User: What is the starting design, and how does it sit on its target?

The target, a bacterial AlpA family phage regulatory protein: MHSNEVASQATPAAVIPETGLMRIRQILGDKKRQLPAIIPVSMSTWYAGIKDGRYPRPVRLGRGSVAWRAEDIRRLVEQGVAVGGARG

The 92-residue minibinder: DKEFKEKMIKFFKALLEEKKSPLTVDEQIEVIIKYLGMSEEEAESFYELMLYRMFQNEPMRKVLRAVAKKNGGELNFDKEAIEELLKEVEAQ

The two are predicted to dock like this:
């Protein structure tokens, strides 16, 4: 059960829904709400990375919020951003 | 959006009224709840969208990056940062 592949990489389908939208707390995690991070970076890194083209841009939800497409987050994980180089 | 800009201005002006400095993200969200009259969920949604927009705006992004560098990656706002961000929002 504890293979190196399982320990070093998450399967995109197991963590990220196939379709739908994700809020930032689902992506970056939230220790206060016991939500694990999928992409473990700070909010400042995340938002700066969107501007720099390193992270996907959100979609707008009505007038008051933003969210990210699940497939965009899955693609990011598959490219190794979340688990690339996680050895150890 | 004029309505969102007005909320940002109200938010930053309310932050300037706080006696504590710097203000952590959690404390900033409490100000949104109290002074903009939002539920916790609404305040968190407002804060998320506000940060996204500010990081897309080069003058504000510059202030935010400087704040993060001074605070080990955290967006703890002191009075100087709040004043700079408010000035930039009003210039939009």
């Amino acid at each position: 059960m504890h293979s190196n592949e399982v320990a070093s990489q998450a399967t995109p389908a197991a963590v990220i829904p196939e379709t739908g939208l994700m809020r930032i707390r689902q992506i970056l995690g939230d220790k206060k709400r016991q939500l694990p991070a999928i992409i473990p970076v700070s909010m400042s890194t995340w938002y700066a990375g969107i501007k720099d083209g390193r992270y996907p841009r959100p979609v707008r939800l009505g007038r008051g919020s933003v969210a990210w497409r699940a497939e965009d987050i899955r693609r990011l994980v598959e490219q190794g951003v979340a688990v690339g180089g996680a050895r150890g | 959006d004029k309505e969102f800009k007005e909320k940002m201005i109200k938010f930053f002006k309310a932050l300037l009224e706080e006696k504590k400095s710097p203000l952590t993200v959690d404390e900033q969200i409490e100000v949104i709840i109290k002074y903009l009259g939002m539920s916790e969920e609404e305040a968190e949604s407002f804060y998320e969208l506000m940060l996204y927009r500010m990081f897309q705006n080069e003058p504000m992004r510059k202030v935010l990056r400087a704040v993060a560098k001074k605070n080990g990656g955290e967006l703890n706002f002191d009075k100087e940062a709040i004043e700079e961000l408010l000035k930039e929002v009003e210039a939009q």

Expert: Binder helix 3 provides most of the interface. Its E40, E41, E44 and E48 form salt bridges among target R23, R25 and R33, while its L51, Y52 and F55 gather around target Y47. Nothing here has been made or tested; all structures and binding effects are predictions. Each mutant is compared with the template, the best design so far.

User: Binder D1 lies in a loop without steady target contact. Would D1W bind less well than the template?

Expert: Yes, far less well, as predicted. W1 finds no lasting contact either, and small shifts elsewhere do not explain the drop.

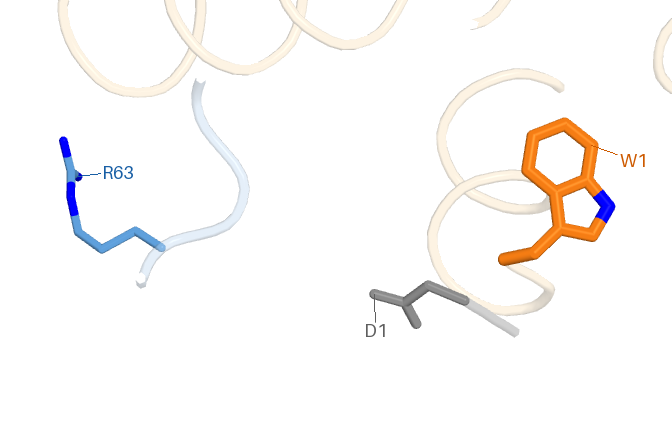
D1W near target R63, with the old side chain gray, the new one orange and target residues blue. The close-ups each come from a single predicted structure, whose polar contacts are dashed; a bond that most other predictions lack is treated as absent in the text.

User: Binder F46, in helix 3, grazes target G64. What is predicted for D1N with F46L?

Expert: Decline, and a large one. Neither new residue holds a contact, and binder F55 slips off target A48. Either mutation could be responsible.

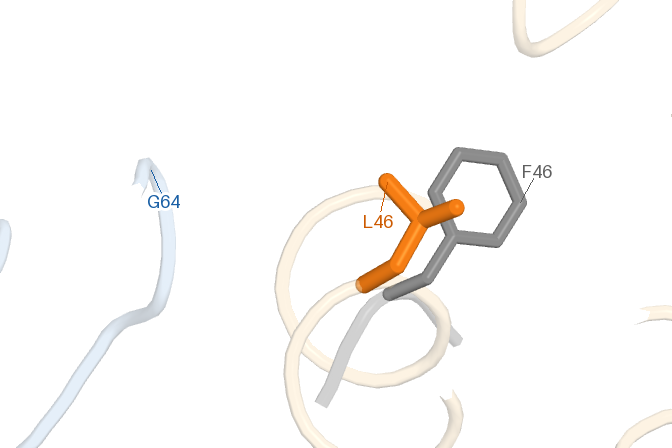
F46L beside target G64.

User: What happens to affinity when that phenylalanine alone changes, in F46N?

Expert: Predicted affinity falls sharply, and no reliable pose emerges. Since F46 hardly meets the target, its ring may instead support the binder's fold.

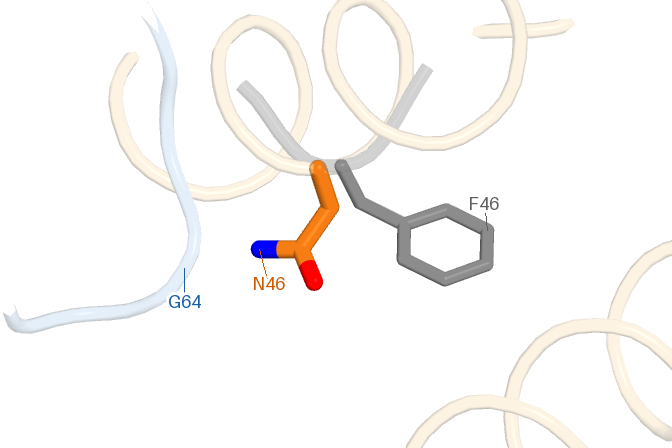
F46N beside target G64.

User: Binder E48 pairs with target R23, rests against I24 and hydrogen-bonds to the Y47 backbone. How does E48M affect the bound state?

Expert: The modelled complex is greatly destabilised, with no trustworthy placement. Methionine cannot replace the carboxylate's charge or hydrogen bonding, which probably anchor the helix.

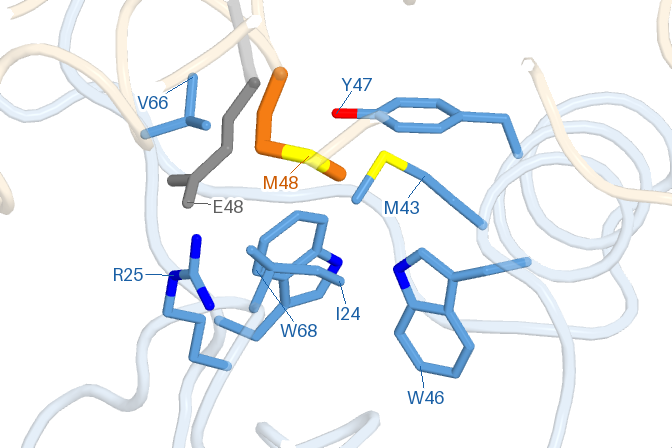
E48M among target residues including I24, M43 and Y47.

User: Binder S45, in helix 3, hydrogen-bonds to target R23. Would S45G bind less well?

Expert: No, it is predicted to bind better, and becomes the template. G45 only brushes target R23, G64 and S65. Removing the side chain may let the helix settle more comfortably.

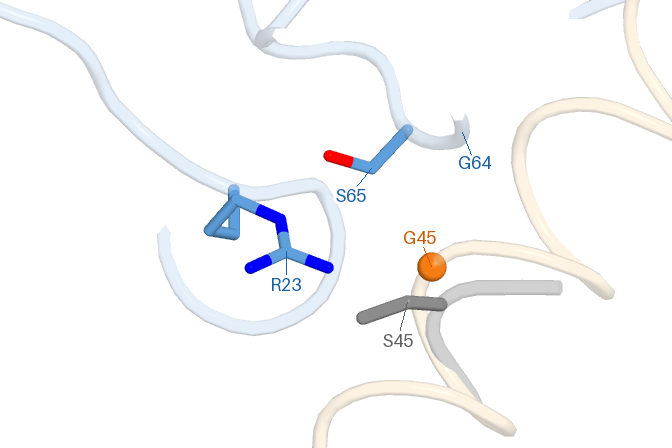
S45G with target R23, G64 and S65.

User: Binder Y47 skims target M43, and E48 holds target R23, I24 and Y47. What is the prediction for Y47F with E48I?

Expert: Decline, a steep one, leaving the pose uncertain. As with E48M, losing the carboxylate could suffice, so Y47F cannot be judged separately.

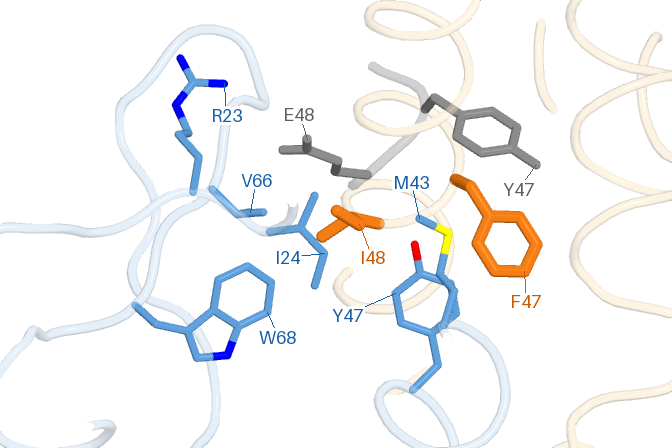
E48I and Y47F near target R23, I24, M43 and Y47.

User: Binder E44 forms salt bridges with target R25 and R33. What does E44Y do to affinity?

Expert: Computed affinity falls. Y44 lies against R25 and hydrogen-bonds to R33, and binder L49 reaches target S65. These gains apparently do not repay the lost charge pairs.

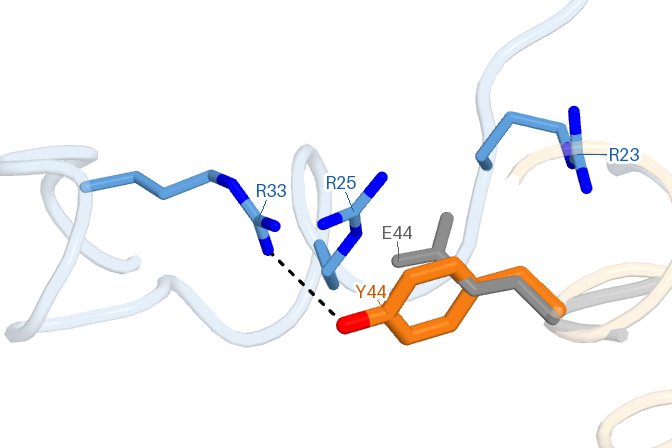
E44Y with target R23, R25 and R33.

User: Binder L64, in helix 4, has no lasting target contact. What is the impact of L64A on the bound state?

Expert: It is stabilised in the prediction, so L64A is kept. A64 also stays clear of the target, and binder R61 leaves target A48. The contacts do not account for the gain.

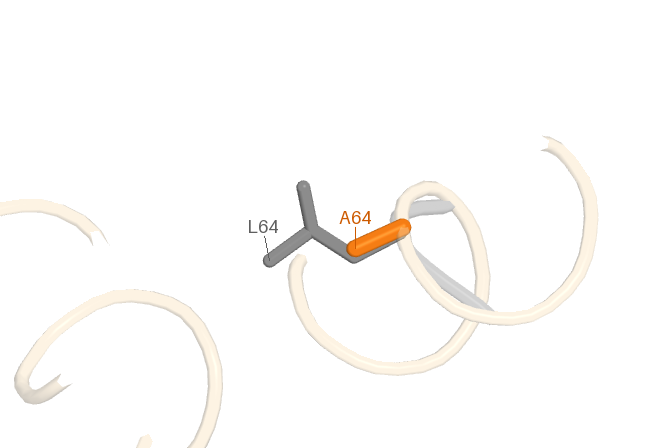
L64A, with no target residue close enough to draw.

User: Binder Y52 sits against target Y47, I50 and P58 and hydrogen-bonds to R57, while E48 pairs with target R23. Would E48I with Y52E bind less well?

Expert: Yes, much less well by prediction, and no dependable pose results. The mutant loses the E48 carboxylate and swaps a packed ring for a charge; both could hurt.

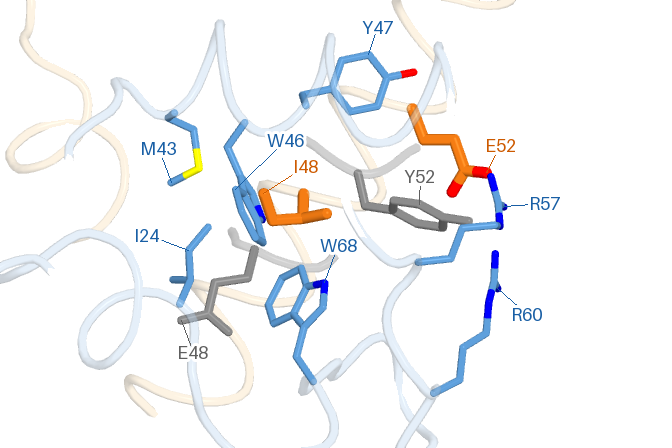
E48I and Y52E near target I24, Y47, R57 and R60.

User: Binder E44 bridges target R25 and R33, and binder L49 nestles against target R60, G64 and V66. What is expected of E44M with L49M?

Expert: Decline. M44 merely leans on R25, while M49 keeps leucine's partners and adds target S65. The missing salt bridges may be the cost, though neither mutation is isolated.

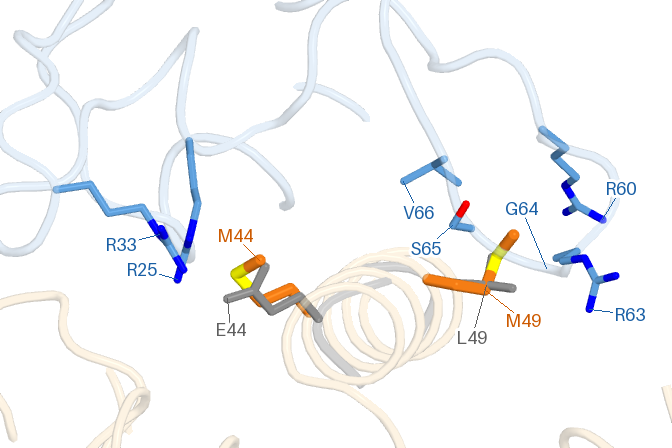
L49M and E44M with target R25, R33, R60, G64, S65 and V66.

User: Binder E84, in helix 5, makes no steady target contact. What happens to affinity with E84L?

Expert: Predicted affinity holds about steady, and the template stays. L84 is likewise away from the interface, which probably explains the indifference.

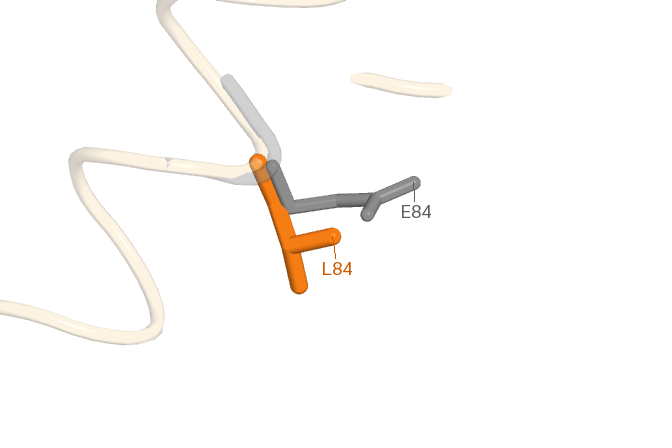
E84L, with no target residue near enough to show.

User: Binder Y52 contacts target Y47, I50, R57 and P58, and binder loop residue G73 grazes target S42 and S44. How do Y52L and G73S together affect the bound state?

Expert: It is predicted to be strongly destabilised. L52 retains only target Y47 and P58, and binder E48 loses its bond to the target Y47 backbone. A backbone hydrogen bond between S73 and target S44 appears, as does a salt bridge from binder E58 to target K51. Leucine may underfill the ring's space, but G73S could also contribute.

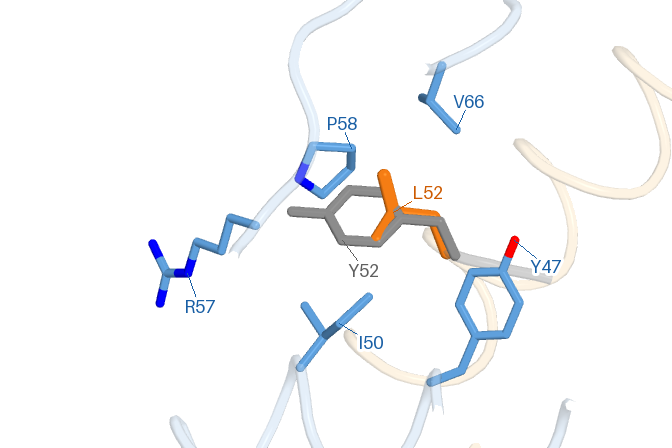
Y52L with target Y47, I50, R57 and P58.

User: In binder helix 4, R61 lies against target K51, and V63 has no regular target partner. Would R61S with V63I bind less well?

Expert: No, predicted binding improves, and both are carried forward. Neither new residue keeps a target contact, but binder R65 pairs with target D52, and binder G73 gains a backbone hydrogen bond with target S44. Removing a positive charge beside K51 may help, though the credit cannot be divided.

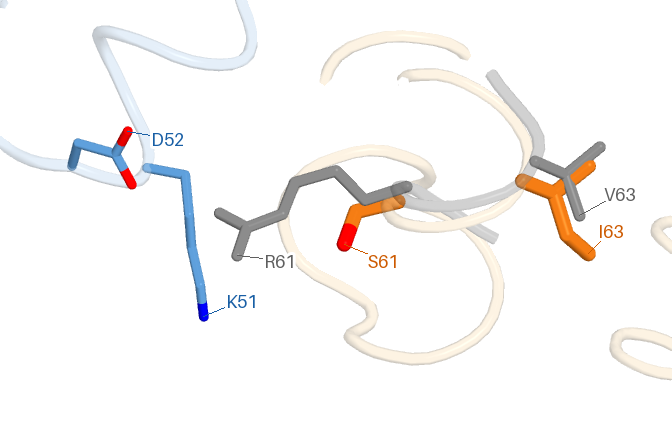
R61S and V63I near target K51 and D52.

User: Binder G45 lightly touches target R23, G64 and S65. What verdict describes the forecast for G45H?

Expert: Decline. H45 hydrogen-bonds to R23 and presses against it and S65, but the backbone bond between binder F46 and target G64 disappears. The ring may crowd a close approach.

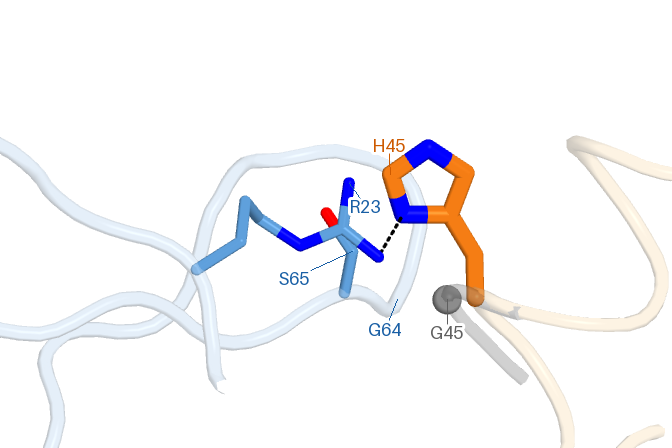
G45H with target R23, G64 and S65.

User: Binder E44 pairs with target R25 and R33, and binder F55 covers target S44, Y47 and A48. What happens to affinity with E44W and F55Y?

Expert: Predicted affinity rises, making this the template. W44 spreads over target I24, R25 and M43, Y55 adds a hydrogen bond to target S44, and binder E48 gains one to the target I24 backbone. Binder F46 and R65 lose contacts. Tryptophan's broader packing may repay the lost charge where tyrosine and methionine did not, but its share is not isolated.

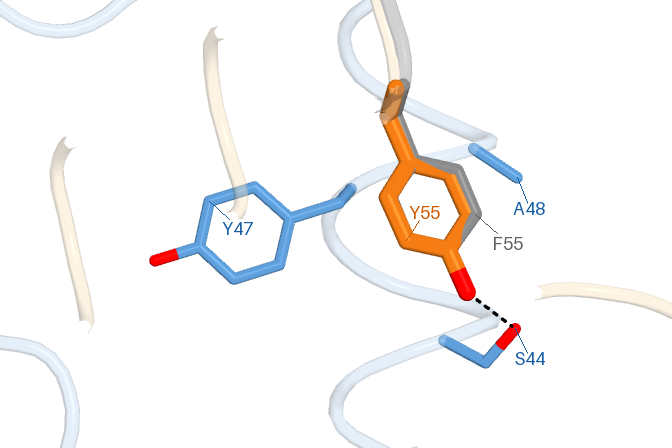
F55Y with target S44, Y47 and A48.

User: Binder G45 brushes target R23, G64 and S65, and binder Y55 hydrogen-bonds to target S44. How does G45D with Y55F affect the bound state?

Expert: The computed complex is destabilised. D45 pairs with R23 and meets S65, and binder R65 and G73 regain contacts. However, the hydroxyl's bond is gone, and binder W44 leaves target I24 and M43. Crowding at 45, the missing hydroxyl or both may be responsible.

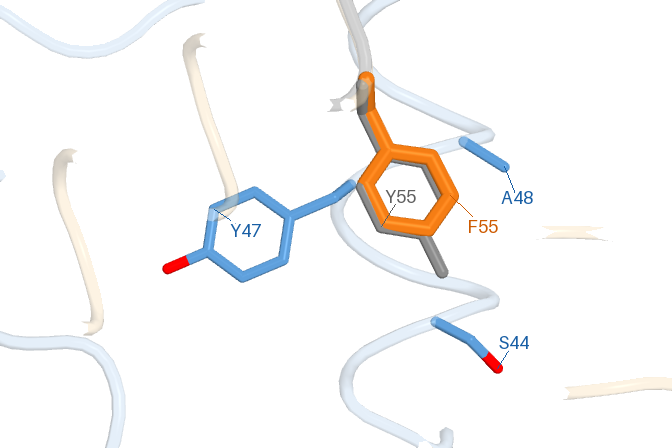
Y55F with target S44, Y47 and A48.

User: Which design is best overall?

Expert: The one carrying E44W, S45G, F55Y, R61S, V63I and L64A. It has a confidently modelled interface and is predicted to bind far better than the start.

Its sequence: DKEFKEKMIKFFKALLEEKKSPLTVDEQIEVIIKYLGMSEEEAWGFYELMLYRMYQNEPMSKIARAVAKKNGGELNFDKEAIEELLKEVEAQ

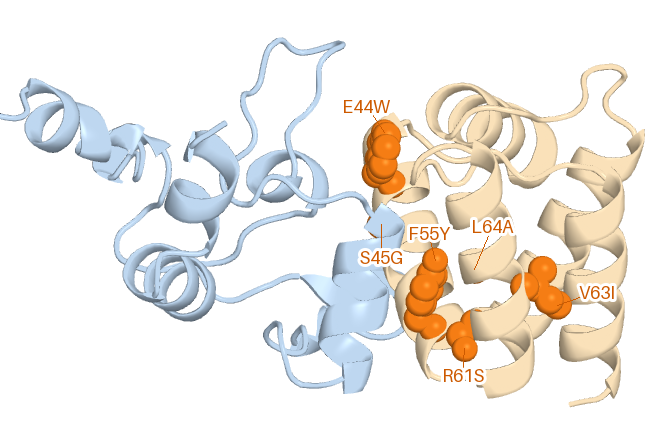
The final complex, with the target pale blue, the binder pale orange and side chains that differ from the start as orange spheres.

User: What does this target want from a binder?

Expert: The predictions favor a helix with acidic and aromatic side chains. Binder E48 pairs with target R23 and bonds to nearby backbone, while E40 and E41 engage target R25. Binder L49 supplies nonpolar packing against target G64 through V66, and L51, Y52 and Y55 surround target Y47. They favor glycine at binder position 45, W44 together with Y55, and keeping F46. Away from helix 3, they favor A64, and S61 together with I63.

They disfavor nonpolar replacements for E48, larger side chains at 45, and tyrosine at 44. Replacing Y52 also fares badly, though only alongside other mutations. Even positions without target contact need care, as D1W shows.